Q: What surface does this minibinder cover on poly(3-hydroxybutyrate) depolymerase?

The target sequence is MSNIDIHAYHKLSHEEALNAADELSVDLADKFGINYGWEDEVIHFERPGVNGQIEVKDSELRIKANLGFMLMMLKQPIEQEIVRYLREHFGCEFEQV

The starting binder is NPGGGGMSREERRAFLRELFERLKKFAEENLDRLLDDPELFEEFESFANFLLASADPDDEEFIRAVRDFYRYISKKYEERLNQ

Predicted starting complex, target first:
């Protein structure tokens, strides 16, 4: 089961949703000093300590990640950054906690 | 939306300092493991990079502290590799 599993609901066009996922991925990659890549309509992050993906769906972006032993300490701030970025830049809505 | 969300500048600075304390505590308590495991050391680097990338640019004391700690641990890592 993924350490991070966020459903970001959107009303973006398909092209806009792909752009949103890419912009989020740049932000995360920069913050962690890592790379990402597209495979079809899924973004993948794969490095020691991070195994994550962003799926672009019709009405949501789904962000899932498994974090390594040290990076688990950053789970909450990573989740907060994802939510902040998508809410502020793309107007995404999120499930109640 | 002033300030970019629900956390004040001072609250964010304090939060990042708390994360830095956790990083330091982990490194102190697990030093041999950290220095002997390249994958764990890469996690340490990503953690430090996150702190620096997230820091308030004007918080020079914090930025310097994180950089100093990163250099300290990295030097130990390099020394371990050369043994």
């Amino acid at each position: 089961m993924s350490n991070i599993d966020i459903h970001a609901y959107h009303k973006l066009s398909h092209e806009e949703a792909l752009n949103a996922a890419d912009e989020l991925s740049v932000d995360l990659a920069d913050k962690f000093g890592i790379n990402y890549g597209w495979e079809d309509e899924v973004i993948h992050f794969e490095r020691p300590g991070v195994n994550g993906q962003i799926e672009v769906k019709d009405s949501e972006l789904r962000i899932k990640a498994n974090l390594g032993f040290m990076l688990m300490m950053l789970k909450q701030p990573i989740e907060q950054e994802i939510v902040r970025y998508l809410r502020e830049h793309f107007g995404c809505e999120f499930e109640q906690v | 939306n002033p300030g970019g969300g629900g956390m004040s500048r001072e609250e964010r600075r304090a939060f990042l300092r708390e994360l830095f304390e956790r990083l330091k505590k982990f490194a102190e308590e697990n030093l041999d493991r950290l220095l002997d495991d390249p994958e764990l050391f890469e996690e340490f680097e990503s953690f430090a990079n996150f702190l620096l990338a997230s820091a308030d640019p004007d918080d020079e004391e914090f930025i310097r502290a994180v950089r100093d700690f990163y250099r300290y641990i990295s030097k130990k890592y390099e020394e371990r590799l050369n043994q």

A: Two binder helices cover a largely hydrophobic patch formed by target F69, M70, L71, M73, L74 and P77, along with target D30 to F32 and R47 to G49. All structures and outcomes here are computed predictions, plausible but untested by experiment.

Q: How does the candidate with binder changes L40->K + F47->Y fare?

A: L40 rests on target M70, and F47 on target L71, M73 and L74. Predicted binding is essentially unchanged, so the starting design remains the current lead. In a shifted pose, K40 meets target F69, while Y47 keeps the same partners, probably because it retains the aromatic ring.

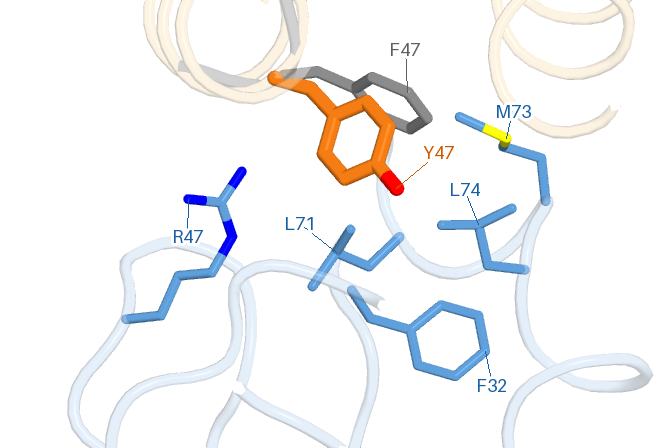
F47->Y is shown near target L71, M73 and L74, with the old side chain gray, the new one orange and target residues blue. In every panel, a dashed line is a polar contact in that particular model; a bond that most other predictions lack is treated as absent in the text.

Q: What about L23->F + F50->L?

A: L23 grazes target M70, while F50 contacts target K31, F32, L74 and P77. The pair is predicted to weaken binding greatly. The binder shifts, with F23 reaching target M70 and M73 but L50 touching only target G33. Losing the broad ring at 50 may contribute.

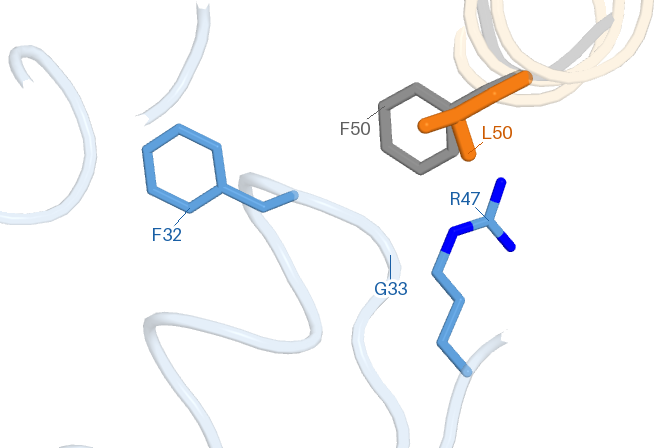
F50->L is shown with target F32, G33 and R47.

Q: And G4->Y + E43->V?

A: G4 has no steady partner, whereas E43 hydrogen-bonds to the backbone of target F69, M70 and L71. Predicted binding is sharply reduced. No reliable pose emerges, plausibly because valine's side chain cannot make those bonds.

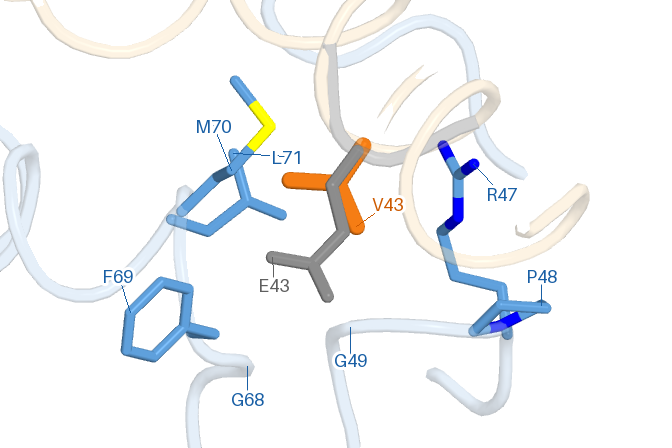
E43->V is overlaid on the earlier pose beside target G68 to L71.

Q: What does R33->L + E42->D do?

A: R33 lies against target F69, and E42 touches target P48 and forms a salt bridge with target R47. The modelled interface deteriorates severely, leaving no dependable placement. Both replacements are shorter and may fail to reach their partners.

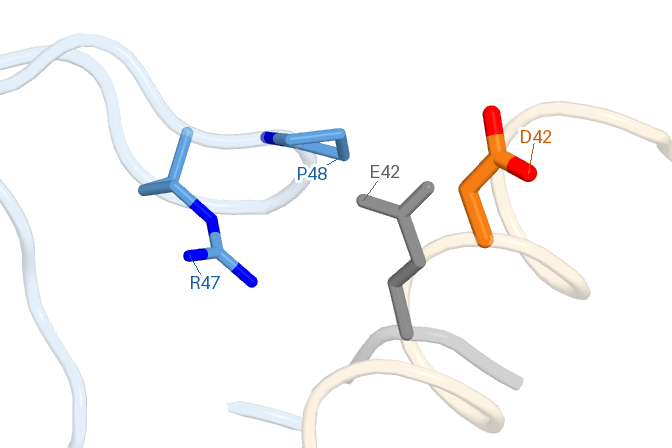
E42->D appears with target R47 and P48.

Q: How about P2->K + L23->F?

A: P2 makes no lasting contact, and L23 skims target M70. This is predicted to impair binding. K2 stays free and F23 meets target M73, but the pose moves and binder E42 loses its salt bridge. The added bulk may displace the helices.

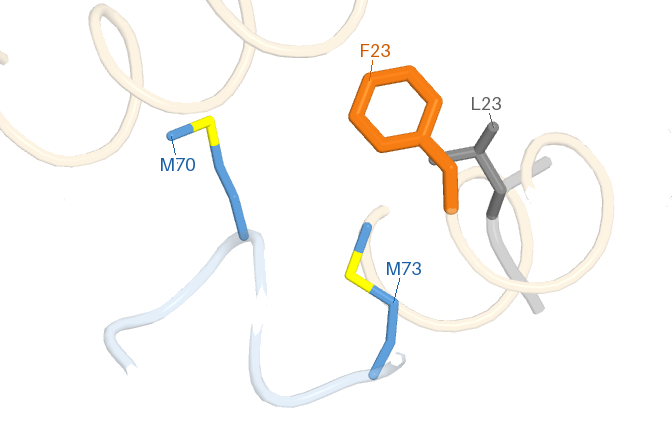
L23->F appears beside target M70 and M73.

Q: And L40->F + E43->R?

A: L40 touches target M70, and E43 bonds to the backbone of that same loop. Predicted binding is greatly reduced, with no convincing pose. Arginine probably cannot replace glutamate as a hydrogen-bond acceptor, though F40 may also matter.

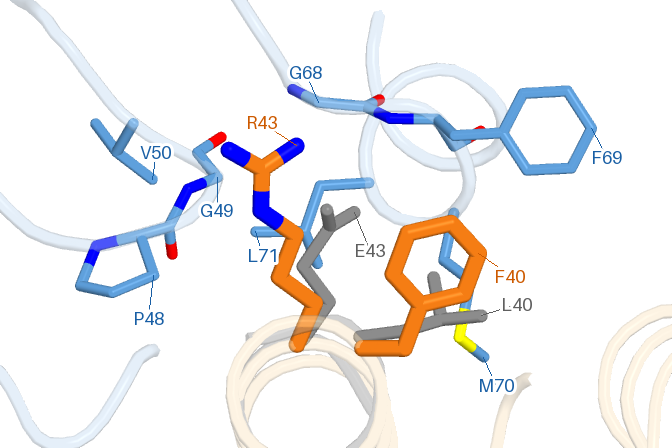
L40->F + E43->R is overlaid on the earlier pose near target G68 to L71.

Q: What happens with S46->E alone?

A: S46 hydrogen-bonds to the backbone of target F32 and touches target L71. The change is predicted to weaken binding severely. The binder finds no reliable position, suggesting that a longer, charged side chain fits poorly here.

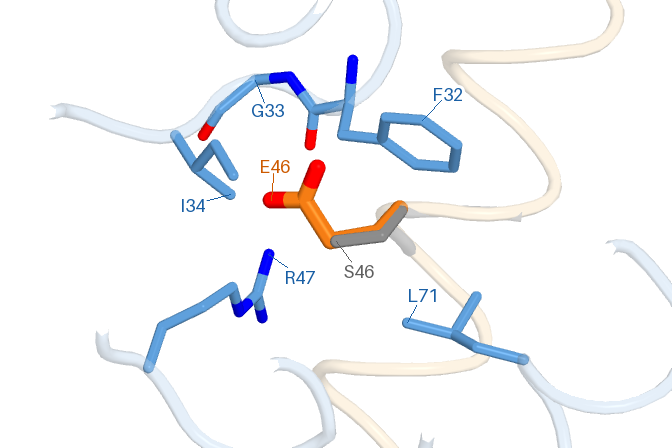
S46->E is overlaid on the earlier pose near target F32, R47 and L71.

Q: What about E39->K + E42->D?

A: Both glutamates touch target P48, and E42 pairs with target R47. The modelled interface deteriorates. As the binder shifts, K39 has no steady partner and D42 only brushes P48. Reversed charge near R47 or shorter reach could be responsible.

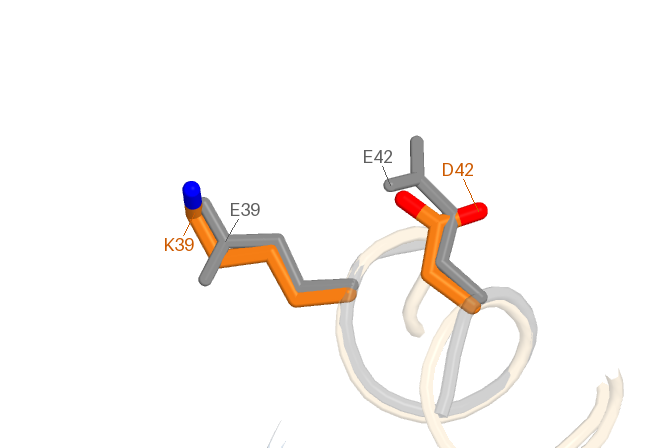
E39->K + E42->D is shown with no target residue close enough to draw.

Q: And F15->H?

A: F15 sits against target P77. Predicted binding is improved, and this candidate becomes the current lead. H15 hardly reaches P77, so the contacts do not explain the gain.

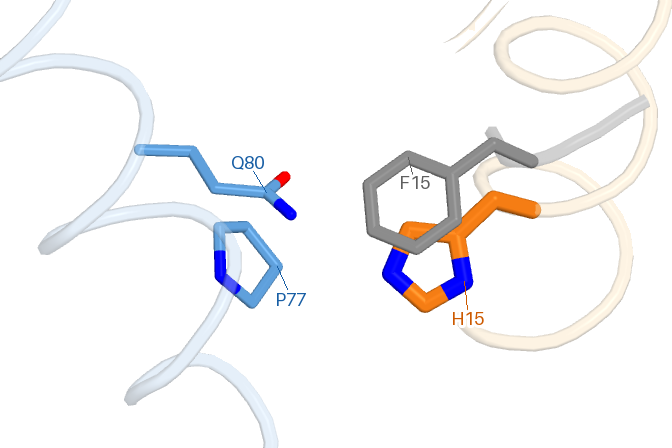
F15->H is shown with target P77 and Q80.

Q: How does G3->P + L40->G fare?

A: G3, in a loop, has no stable contact, while L40 leans on target M70. The modelled interface improves, and both changes join the current lead. P3 stays free and G40 only grazes target F69 and M70, but the binder resettles. Its M7 meets target K31, and its R12 and H15 bond to the backbone of target D30 and K31, respectively. These gains may outweigh losses that include binder E42's salt bridge, though neither change can take sole credit.

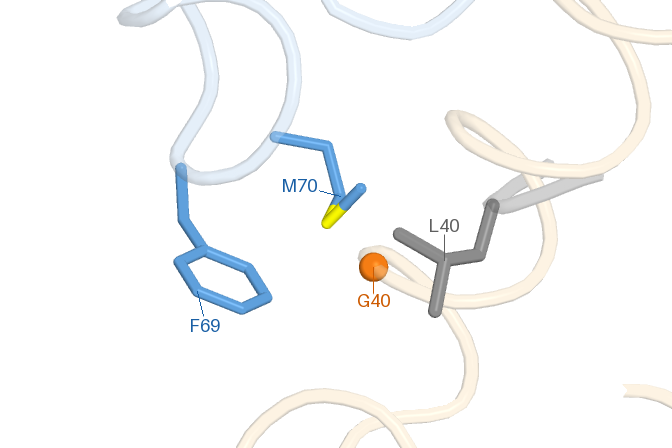
L40->G appears beside target F69 and M70.

Q: What about R22->K + L34->I?

A: R22 bonds to the backbone of target M73 and touches target P77, while L34 contacts target M70. The pair is predicted to impair binding greatly. K22 touches M73 without the bond and I34 keeps M70, but the pose shifts and the new contacts of binder M7, R12 and H15 disappear. Arginine's reach and bonding may help hold that arrangement.

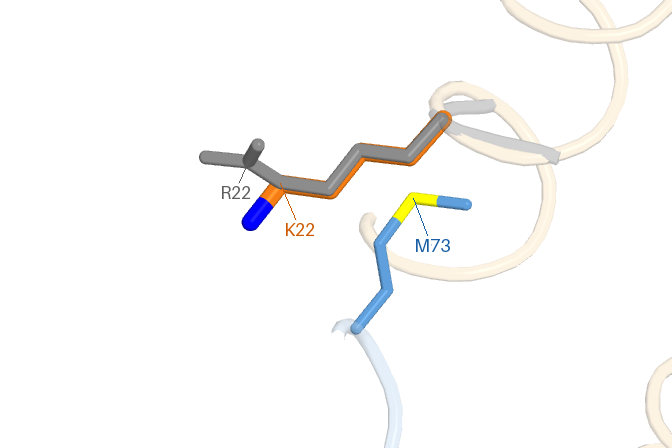
R22->K is shown with target M73.

Q: And H15->I + F50->V?

A: Both old residues contact target K31 and F32, with H15 bonding to K31's backbone and F50 also touching target G33. Predicted binding is much reduced. I15 merely brushes K31 and V50 keeps only G33, suggesting that branched side chains cover this surface less well than rings.

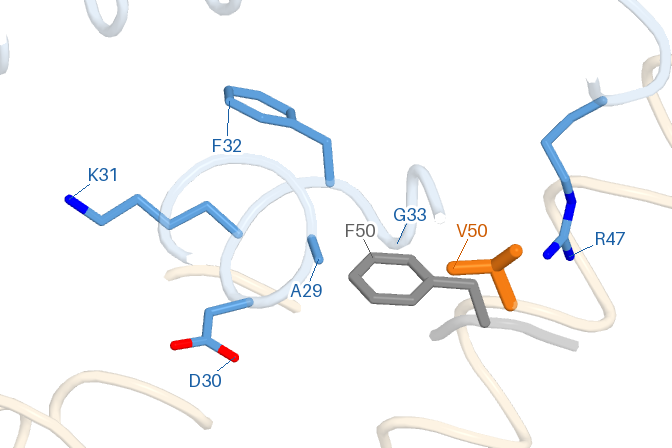
F50->V appears near target K31, F32 and G33.

Q: What does E42->K + F44->L do?

A: E42 now just touches target P48, and F44 contacts target M70. Predicted binding is about unchanged, and the current lead stays. K42 keeps P48, while L44 scarcely reaches M70. The charge reversal may be tolerated because the salt bridge is already gone.

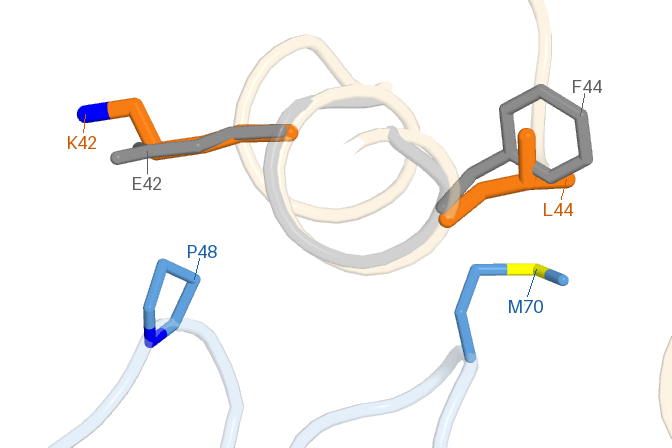
E42->K + F44->L is shown with target P48 and M70.

Q: How about L34->Y + E43->F?

A: L34 rests on target M70, and E43 bonds to the backbone of target F69 and M70. The modelled interface deteriorates sharply, and no trustworthy pose remains. Losing the carboxylate is again a likely cause, though either ring could crowd the loop.

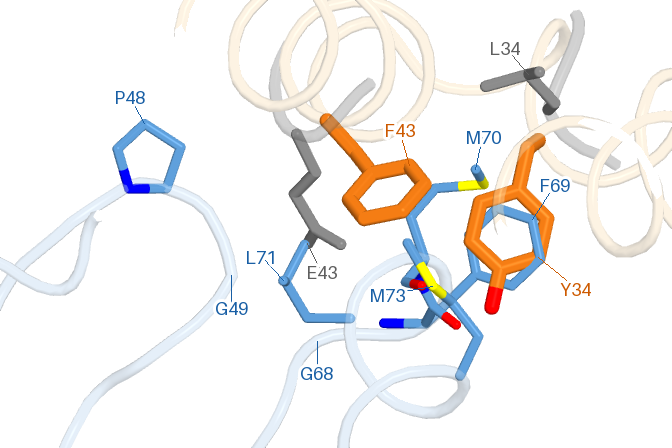
L34->Y + E43->F is overlaid on the earlier pose near target F69, M70 and M73.

Q: And L19->F?

A: L19 touches target F32. This is predicted to weaken binding greatly. F19 keeps F32 and adds target M73 and L74, while binder E43 loses target L71 and binder S46 loses target P48. The ring may disturb its neighbours, but the contacts do not clearly explain so large an effect.

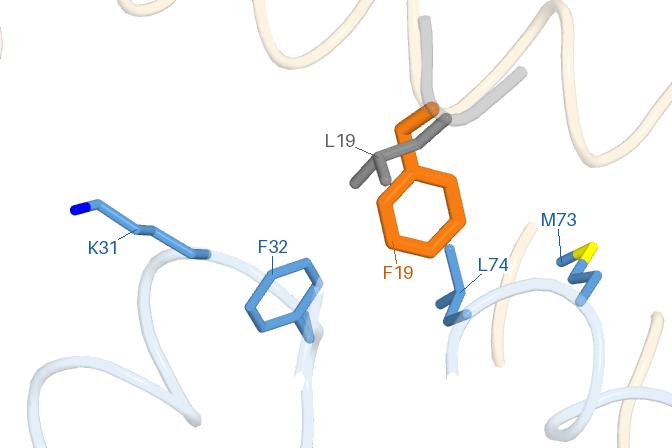
L19->F appears among target K31, F32, M73 and L74.

Q: What about H15->F + F26->S?

A: H15 contacts target K31 and F32, bonding to K31's backbone, and F26 covers target F69, M70 and M73. The pair is predicted to strengthen binding and enters the current lead. F15 keeps both partners without the bond, while S26 touches M73 and hydrogen-bonds to M70's backbone. A small polar side chain may suit that loop, but the two effects cannot be separated.

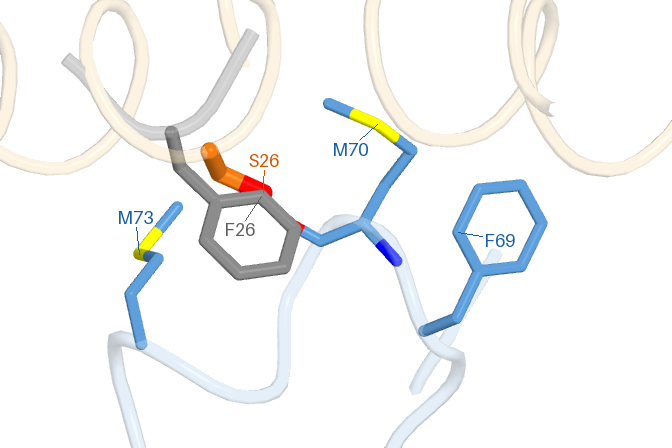
F26->S is shown with target F69, M70 and M73.

Q: And L23->F + G40->A?

A: L23 now contacts target M73, and G40 skims target F69 and M70. Predicted binding is reduced. F23 adds target M70, while A40 remains marginal. Every candidate carrying F23 fares worse, which suggests excess bulk, although it never appears alone.

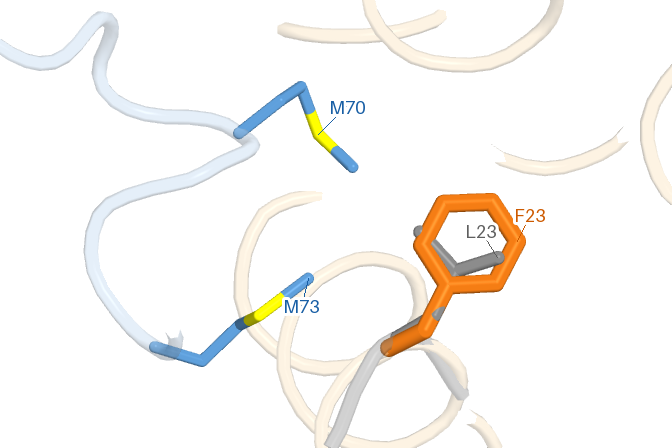
L23->F is shown against target M70 and M73.

Q: Which design comes out best overall?

A: The one carrying G3->P + F26->S + L40->G, with phenylalanine restored at 15. Its predicted binding is greatly improved over the start, and its interface is modelled with confidence.

Its sequence is NPPGGGMSREERRAFLRELFERLKKSAEENLDRLLDDPEGFEEFESFANFLLASADPDDEEFIRAVRDFYRYISKKYEERLNQ

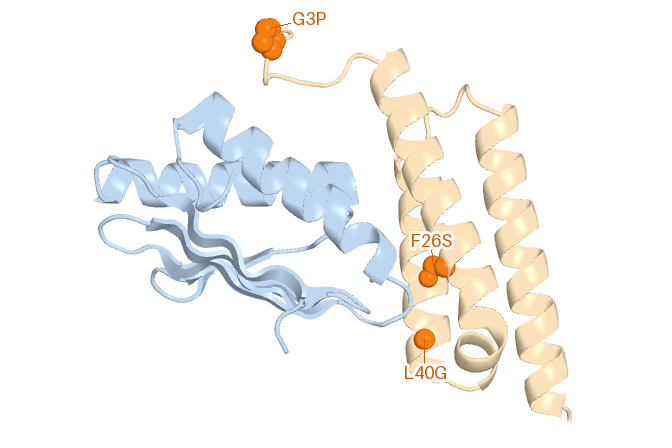
The whole complex shows the target in pale blue and the binder in pale orange, with side chains that differ from the start as orange spheres.

Q: What does this target want from a binder?

A: The predictions favor glutamate at binder position 43, bonding to the backbone around target M70, and a small polar residue at 46 near target R47. They favor rings at binder 15 and 50 over target K31 and F32, arginine at 22 reaching target M73's backbone, and moderately sized leucines at 19 and 23. Serine at 26 and glycine at 40 suit the best model, though each arrives with another change. The predictions argue against replacing binder E43, putting glutamate at 46, shrinking F50, or placing phenylalanine at 19 or 23, even when it adds contacts.